Mutations in a minibinder against a DGC domain protein

The target was a DGC domain protein from Methanobacteriales.

Target sequence: MEKNKVALAACSGMSPYGLVSRVASTDTVSETDNTISICMGATSADREGFRNLIRKYPILAVNGCESNCVNKIMKQKGVEVAETINVKEELEKTEYTPNDVSRLDDEGEICVEIIKEKINKKLGEVHDKR

Starting binder sequence: SMRMEIRREILQLLRIQQAPRPDPAAAVEQARRVVDFMERTGEASLQQIRMAQIIIQAMLRSMNLSREQRRQLEEFLMRAYQLEERLQ

Co-folded model of the target and the binder:
């Protein structure tokens, strides 16, 4: 098991919160050297290499809504997630709401920055649990 | 780069606004700093200018501001709109 990397698994749903989940996660992967991205589409389809990937690193699940679909998919694959973020719940604590399912509007960019801060805090918590 | 520095200043403005107990004096001072910096450098992107506008508008809606603090944030918001006009 790799000791210093965390896998970010983001919501694949078609909602403004799902878009924020994916952008915040992709940004974090590009901005850090201790994270990787998990493709939830390939994971759900049970593609060969992805089945093994979800067992290699601790997983931070970044869900777009209260359904926690990332967590449900990982449970179906027999994998526990290390930490969970619900983007809608976090953003409902703020004055900001994403509004577009396909393109990140300016308010959506602010939402992404808020969620990136939460992701980075949770990454520290995942590391500490090791 | 100047855009990286502007981004840092905008993120600090956001952090102040998102604090559990936002400090209105700190918010006014950081908003002034952001707008001054964008004006002095001329390097802010359209996205950065619009993000600053949105955050300042949220401050005006959500924070318990004195009359003078409100006037100052409204002035900074107007200056941010003028920056946007110059880009377009």

All structures and changes in binding described here were computed predictions, not measurements.

The first mutant combined Q47T, S62T and Q82R, and it scored about level with the start, which remained the running best. On binder helix 3, Q47 had hydrogen-bonded to target E109, whereas the shorter threonine only grazed target D106 and E109. T62 lay against target E95 as the serine had, and position 82 made no lasting contact.

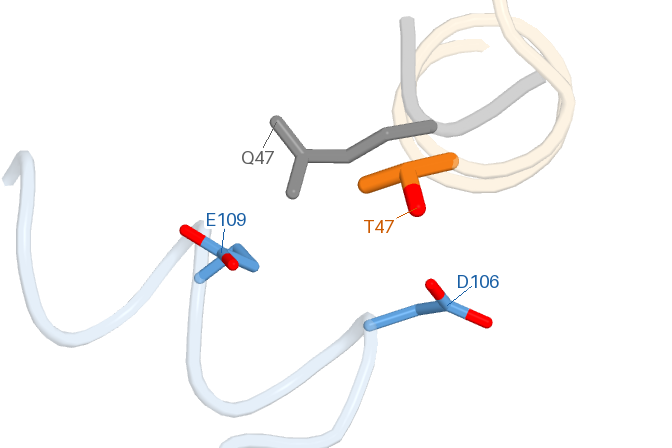
Q47T beside target D106 and E109, with the old side chain gray, the new one orange and target residues blue. Throughout, dashed lines are the polar contacts of just the one model drawn; the discussion ignores those that don't recur across predictions.

E68G scored far below the start. E68, on binder helix 4, had no steady contact with the target, yet the mutant could not be placed reliably. Glycine may have destabilized the helix, but the contacts offered no explanation.

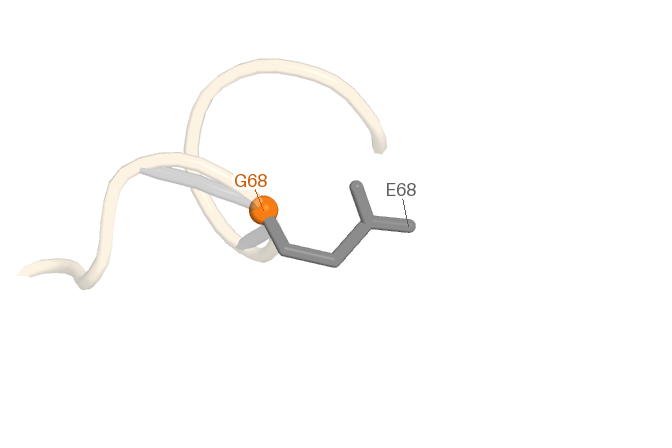
E68G overlaid on the earlier pose, with no target residue close enough to draw.

With R15T and Q47R, the binder scored much the same as the running best, and neither was kept. T15 gave up the salt bridge from helix 1 to target E117, while R47 bridged to target D106 and E109 and hydrogen-bonded to the target's L104 backbone. Target E95 traded hydrogen bonds from binder Q17 and Q18 for a salt bridge from binder R61. Gains and losses may have cancelled.

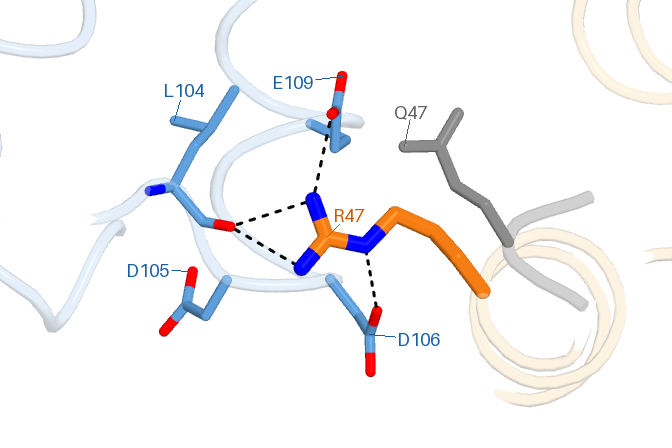
Q47R with target L104, D105, D106 and E109.

L14M, Q47A and I55N together scored far below the running best. Binder L14 had nestled against target Y96, I110 and I114, and binder I55 against the same I110. No dependable pose emerged. A polar asparagine would plausibly suit that hydrophobic patch poorly, though alanine also removed the group that had bonded to target E109.

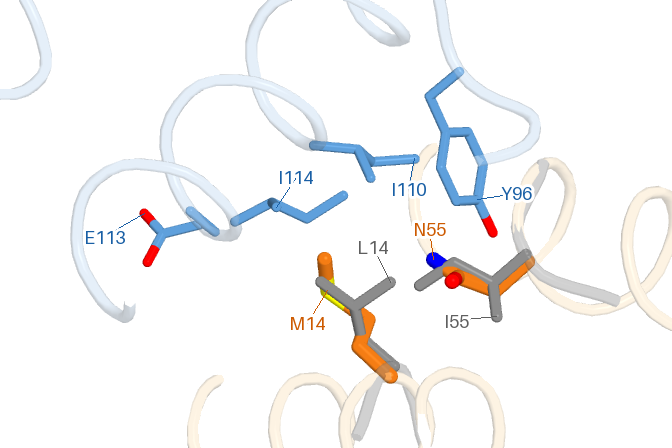
L14M and I55N overlaid on the earlier pose, with target Y96, I110, E113 and I114.

Pairing L11H with Q47H put the score far below the running best. Binder L11 had rested on target E113, and Q47 on target E109. Rigid imidazole rings may have fitted these sites badly, but the model was too uncertain to show new contacts.

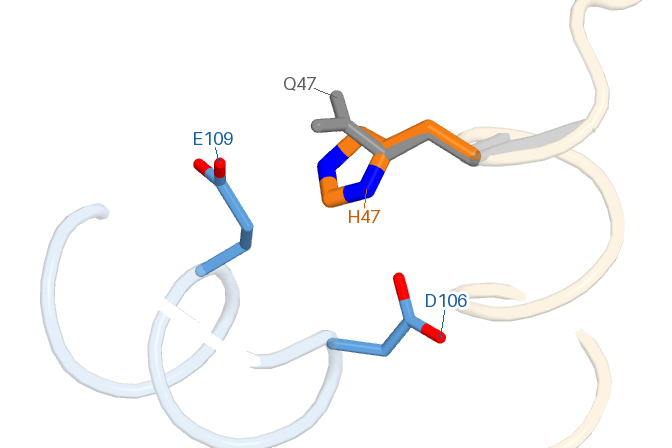
Q47H overlaid on the earlier pose, near target D106 and E109.

The mutant carrying R50W, M51F and A58E scored far below the running best and had no reliable placement. Tryptophan could not preserve the salt bridge from R50 to target D106. Phenylalanine added bulk where M51 had met target E109 and I110, and glutamate put a charge where A58 had touched target Y96. Any of these could have been responsible.

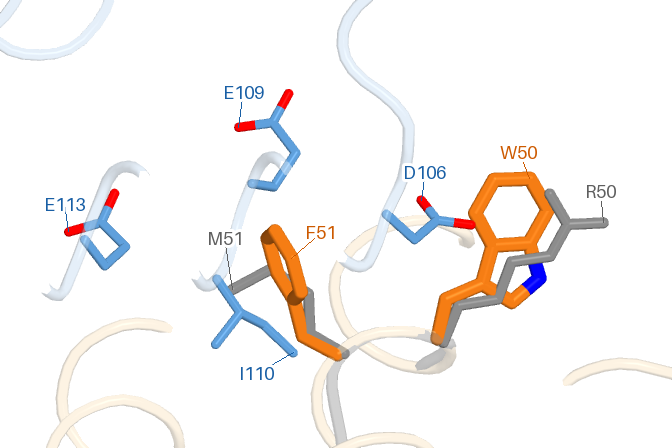
R50W and M51F overlaid on the earlier pose, with target D106, E109, I110 and E113.

Next came L14M, M51H and I55Y, which scored far below the running best. All three original side chains had converged on target I110. The new arrangement was uncertain, but a polar histidine and a bulky tyrosine probably disturbed that hydrophobic cluster.

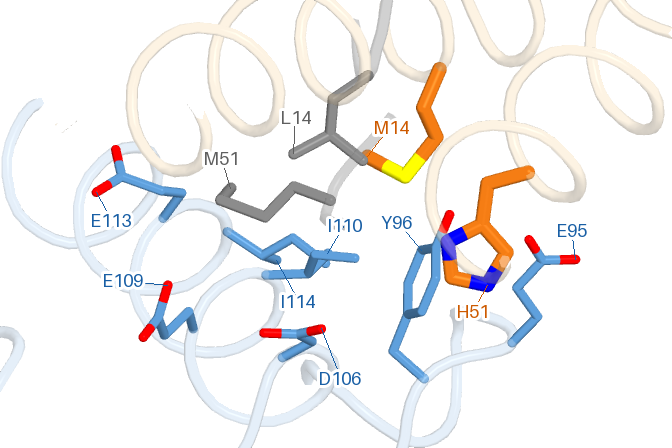
L14M and M51H with target E95, Y96, D106, E109, I110, E113 and I114.

Q47E with I55V scored far below the running best, leaving no trustworthy pose. Glutamate replaced a hydrogen-bonding partner of target E109 with a like charge, and valine shortened the side chain that had reached target I110. Repulsion and looser packing were both plausible causes.

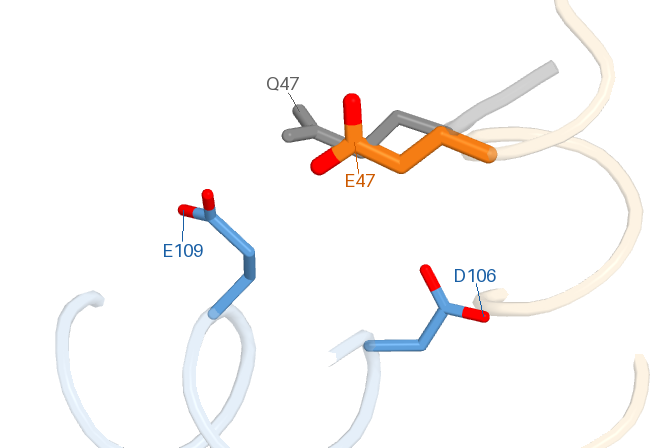
Q47E beside target D106 and E109.

E85R alone scored above the start and became the running best. Neither side chain at this helix 4 position held a steady target contact, and binder Q18 lost its hydrogen bond to target E95, so the contacts did not explain the gain. One possibility was that a more positive binder better complemented the acidic target surface.

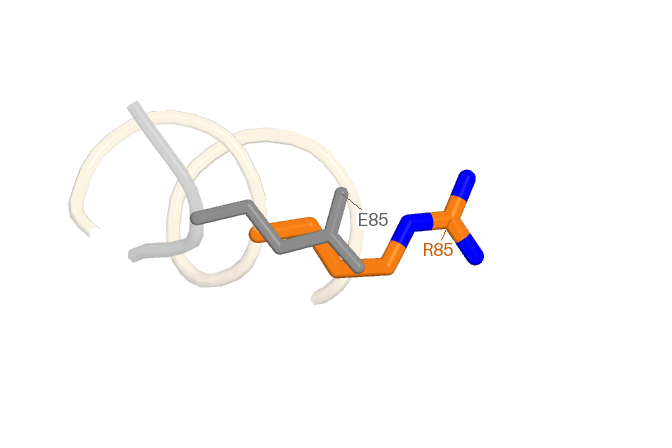
E85R, with no target residue close enough to draw.

On that background, R15M, Q47Y and I55K scored far below the running best. The binder's position was unresolved, but methionine could not form R15's salt bridge to target E117, and tyrosine added bulk near target E109. Lysine brought a charge to the site that had covered target I110, probably an unfavorable exchange.

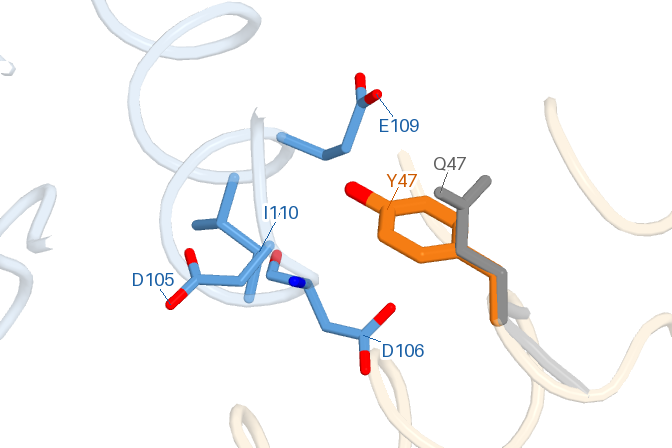
Q47Y overlaid on the earlier pose, with target D105, D106, E109 and I110.

The single mutation L14F scored far below the running best. Leucine had fitted among target Y96, I110 and I114, whereas phenylalanine yielded no convincing complex. Since both are hydrophobic, the site appeared to select for size and shape as well.

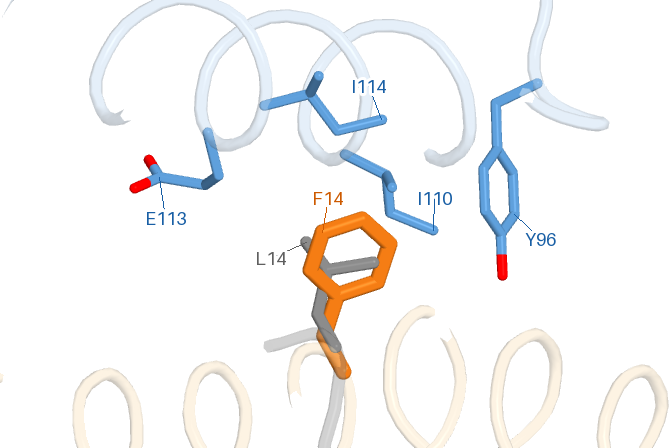
L14F with target Y96, I110, E113 and I114.

A mutant with L11V, A25E and Q47R scored above the running best, and all three were carried forward. Where Q47 had merely leaned on target E109, R47 formed salt bridges to target D106 and E109 and a hydrogen bond to the target's L104 backbone. V11 still touched target E113, E25 on helix 2 had no stable partner, and binder S62 lost contact with target E95. The arginine was an appealing explanation, but its effect was not isolated.

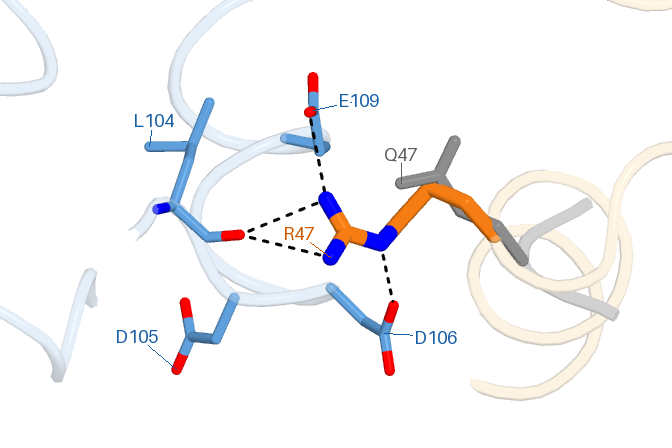
Q47R with target L104, D105, D106 and E109.

I54V plus A58V scored far below the new running best. V54 retained target Y96 and I110 but no longer reached D106, while V58 touched target E95 as well as Y96. Binder R47 also lost its hold on target L104 and D106, suggesting that the redistributed bulk changed how helix 3 sat.

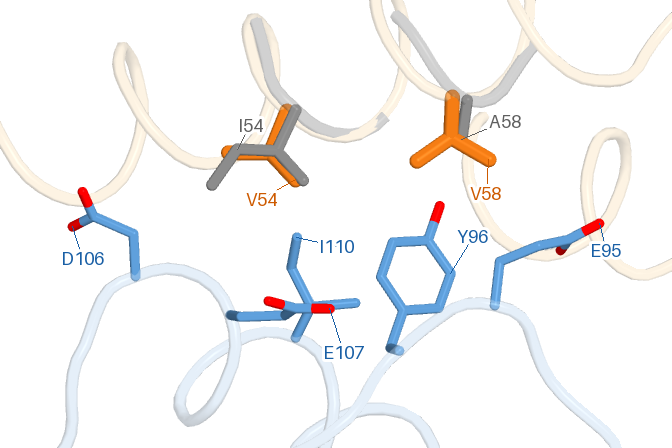
I54V and A58V with target E95, Y96, D106, E107 and I110.

Combining M51I, I54L and I55V sent the score far below the running best. I51 added a contact with target D106, but L54 lost target Y96, and V55 only brushed target Y96 and I110. Keeping these positions hydrophobic was apparently insufficient without the original shapes.

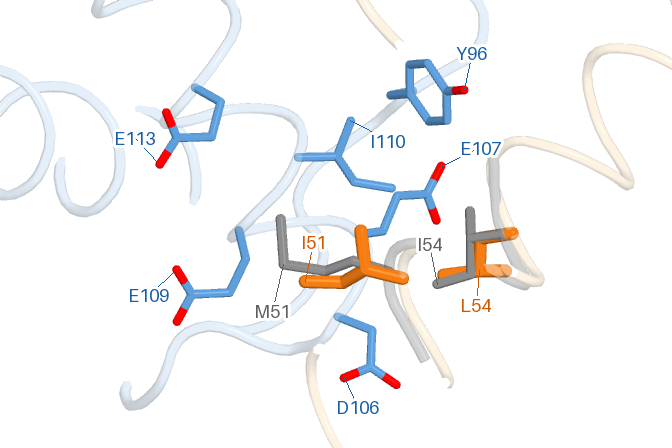
I54L and M51I with target Y96, D106, E107, E109, I110 and E113.

Q57K scored on a par with the running best and was not retained. Although on helix 3, neither glutamine nor lysine engaged the target consistently. The binder's neighboring A58 picked up a contact with target E95, to no evident benefit.

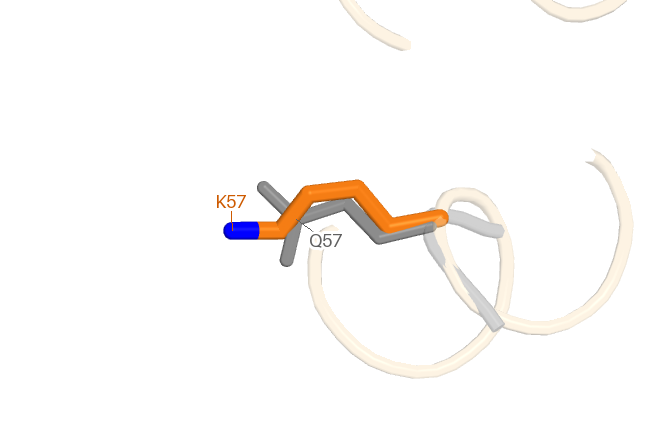
Q57K, with no target residue close enough to draw.

R47T and R67G together scored above the running best, and this mutant replaced it. T47 surrendered the arginine's salt bridges and backbone hydrogen bond, keeping only its packing against target E109. Position 67 on helix 4 had no steady contact either way. Meanwhile, binder R50 regained its salt bridge to target D106, and binder R7 settled against target E113 and no longer lay near the like charge of target K116. Those adjustments may have outweighed the losses, though neither mutation could be credited alone.

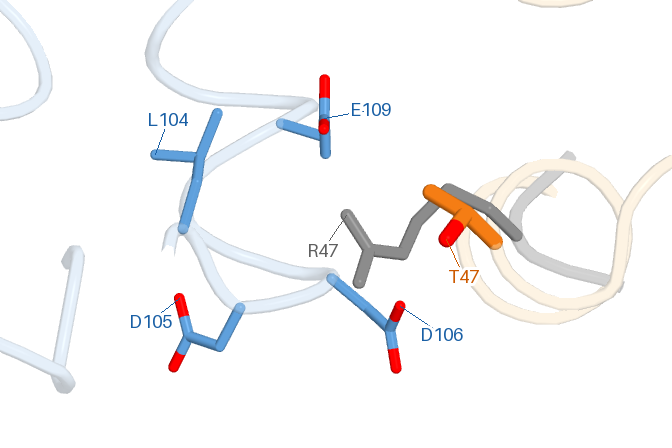
R47T with target L104, D105, D106 and E109.

E43M left the score essentially unchanged, and the running best stood. This binder loop position made no persistent target contact with either side chain. Removing a negative charge was therefore not always enough to improve predicted binding.

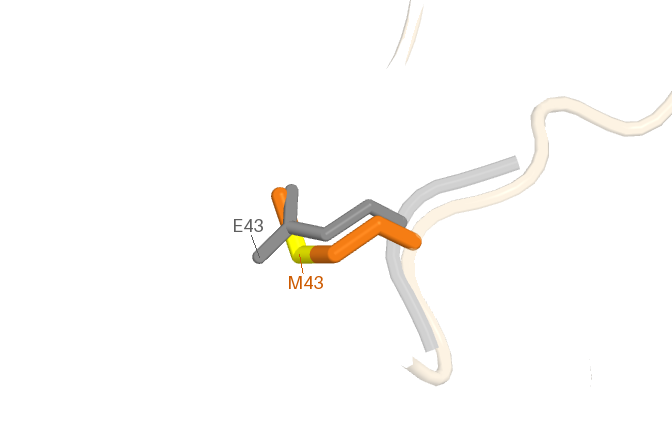
E43M, with no target residue close enough to draw.

Q18H with T47R scored below the running best. Q18 had touched only target T94, while histidine added target Y96 and I114 and a hydrogen bond to E95. R47 recovered its earlier network. However, binder L14 lost target I114, and binder R50 lost its bridge to target D106. Binder R7 exchanged a bridge to target E109 for one to target E31 and again approached target K116. The new side chains may have competed with existing ones for the same partners.

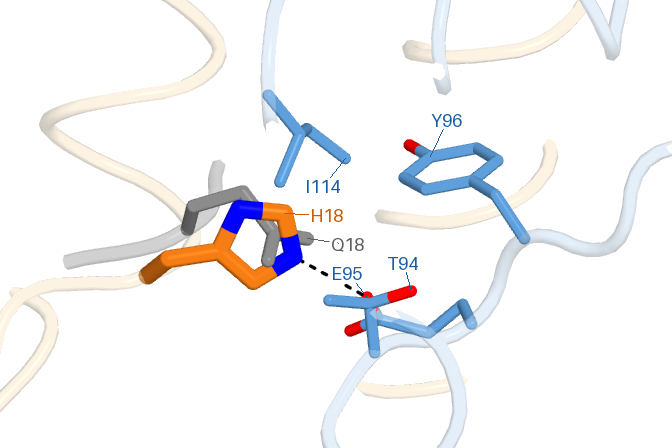
Q18H with target T94, E95, Y96 and I114.

The best design overall was thus the mutant that introduced R47T and R67G. It differed from the start by L11V, A25E, Q47T, R67G and E85R, scored far above it, and had a confidently predicted interface.

Final binder sequence: SMRMEIRREIVQLLRIQQAPRPDPEAAVEQARRVVDFMERTGEASLTQIRMAQIIIQAMLRSMNLSGEQRRQLEEFLMRAYQLERRLQ

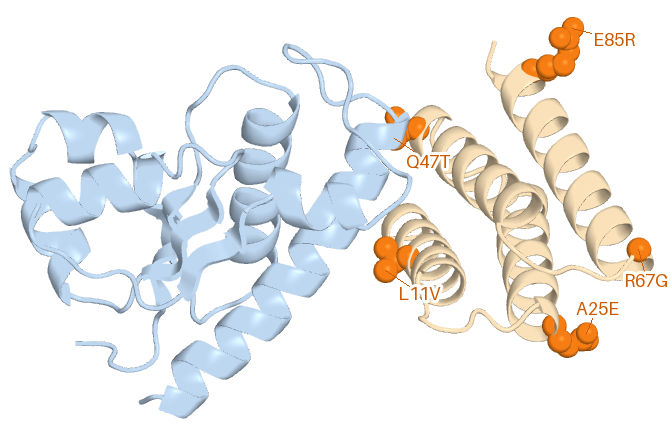
The final complex, with the target pale blue, the binder pale orange and side chains that differ from the start as orange spheres.

The predictions favored a closely fitted hydrophobic center over target Y96, I110 and I114, supplied by binder L14, M51, I54, I55 and the small A58. Every mutant that altered this group scored far below its running best, although only position 14 was tested alone. Around it, the favored design met the acidic rim with arginines: binder R7 paired with target E109 and E113, R15 with target E117, and R50 with target D106. Binder Q17 hydrogen-bonded to target E95 and Y96, Q18 rested on target T94, and valine sufficed at position 11 against target E113.

Binder position 47 accommodated glutamine, arginine or threonine, with the best design using threonine and leaving target D106 to R50. The predictions argued against aromatic, polar or charged replacements in the hydrophobic center, against even conservative reshaping there, and against glycine at binder position 68. They also gave no reason to add rim contacts at the expense of those already in place.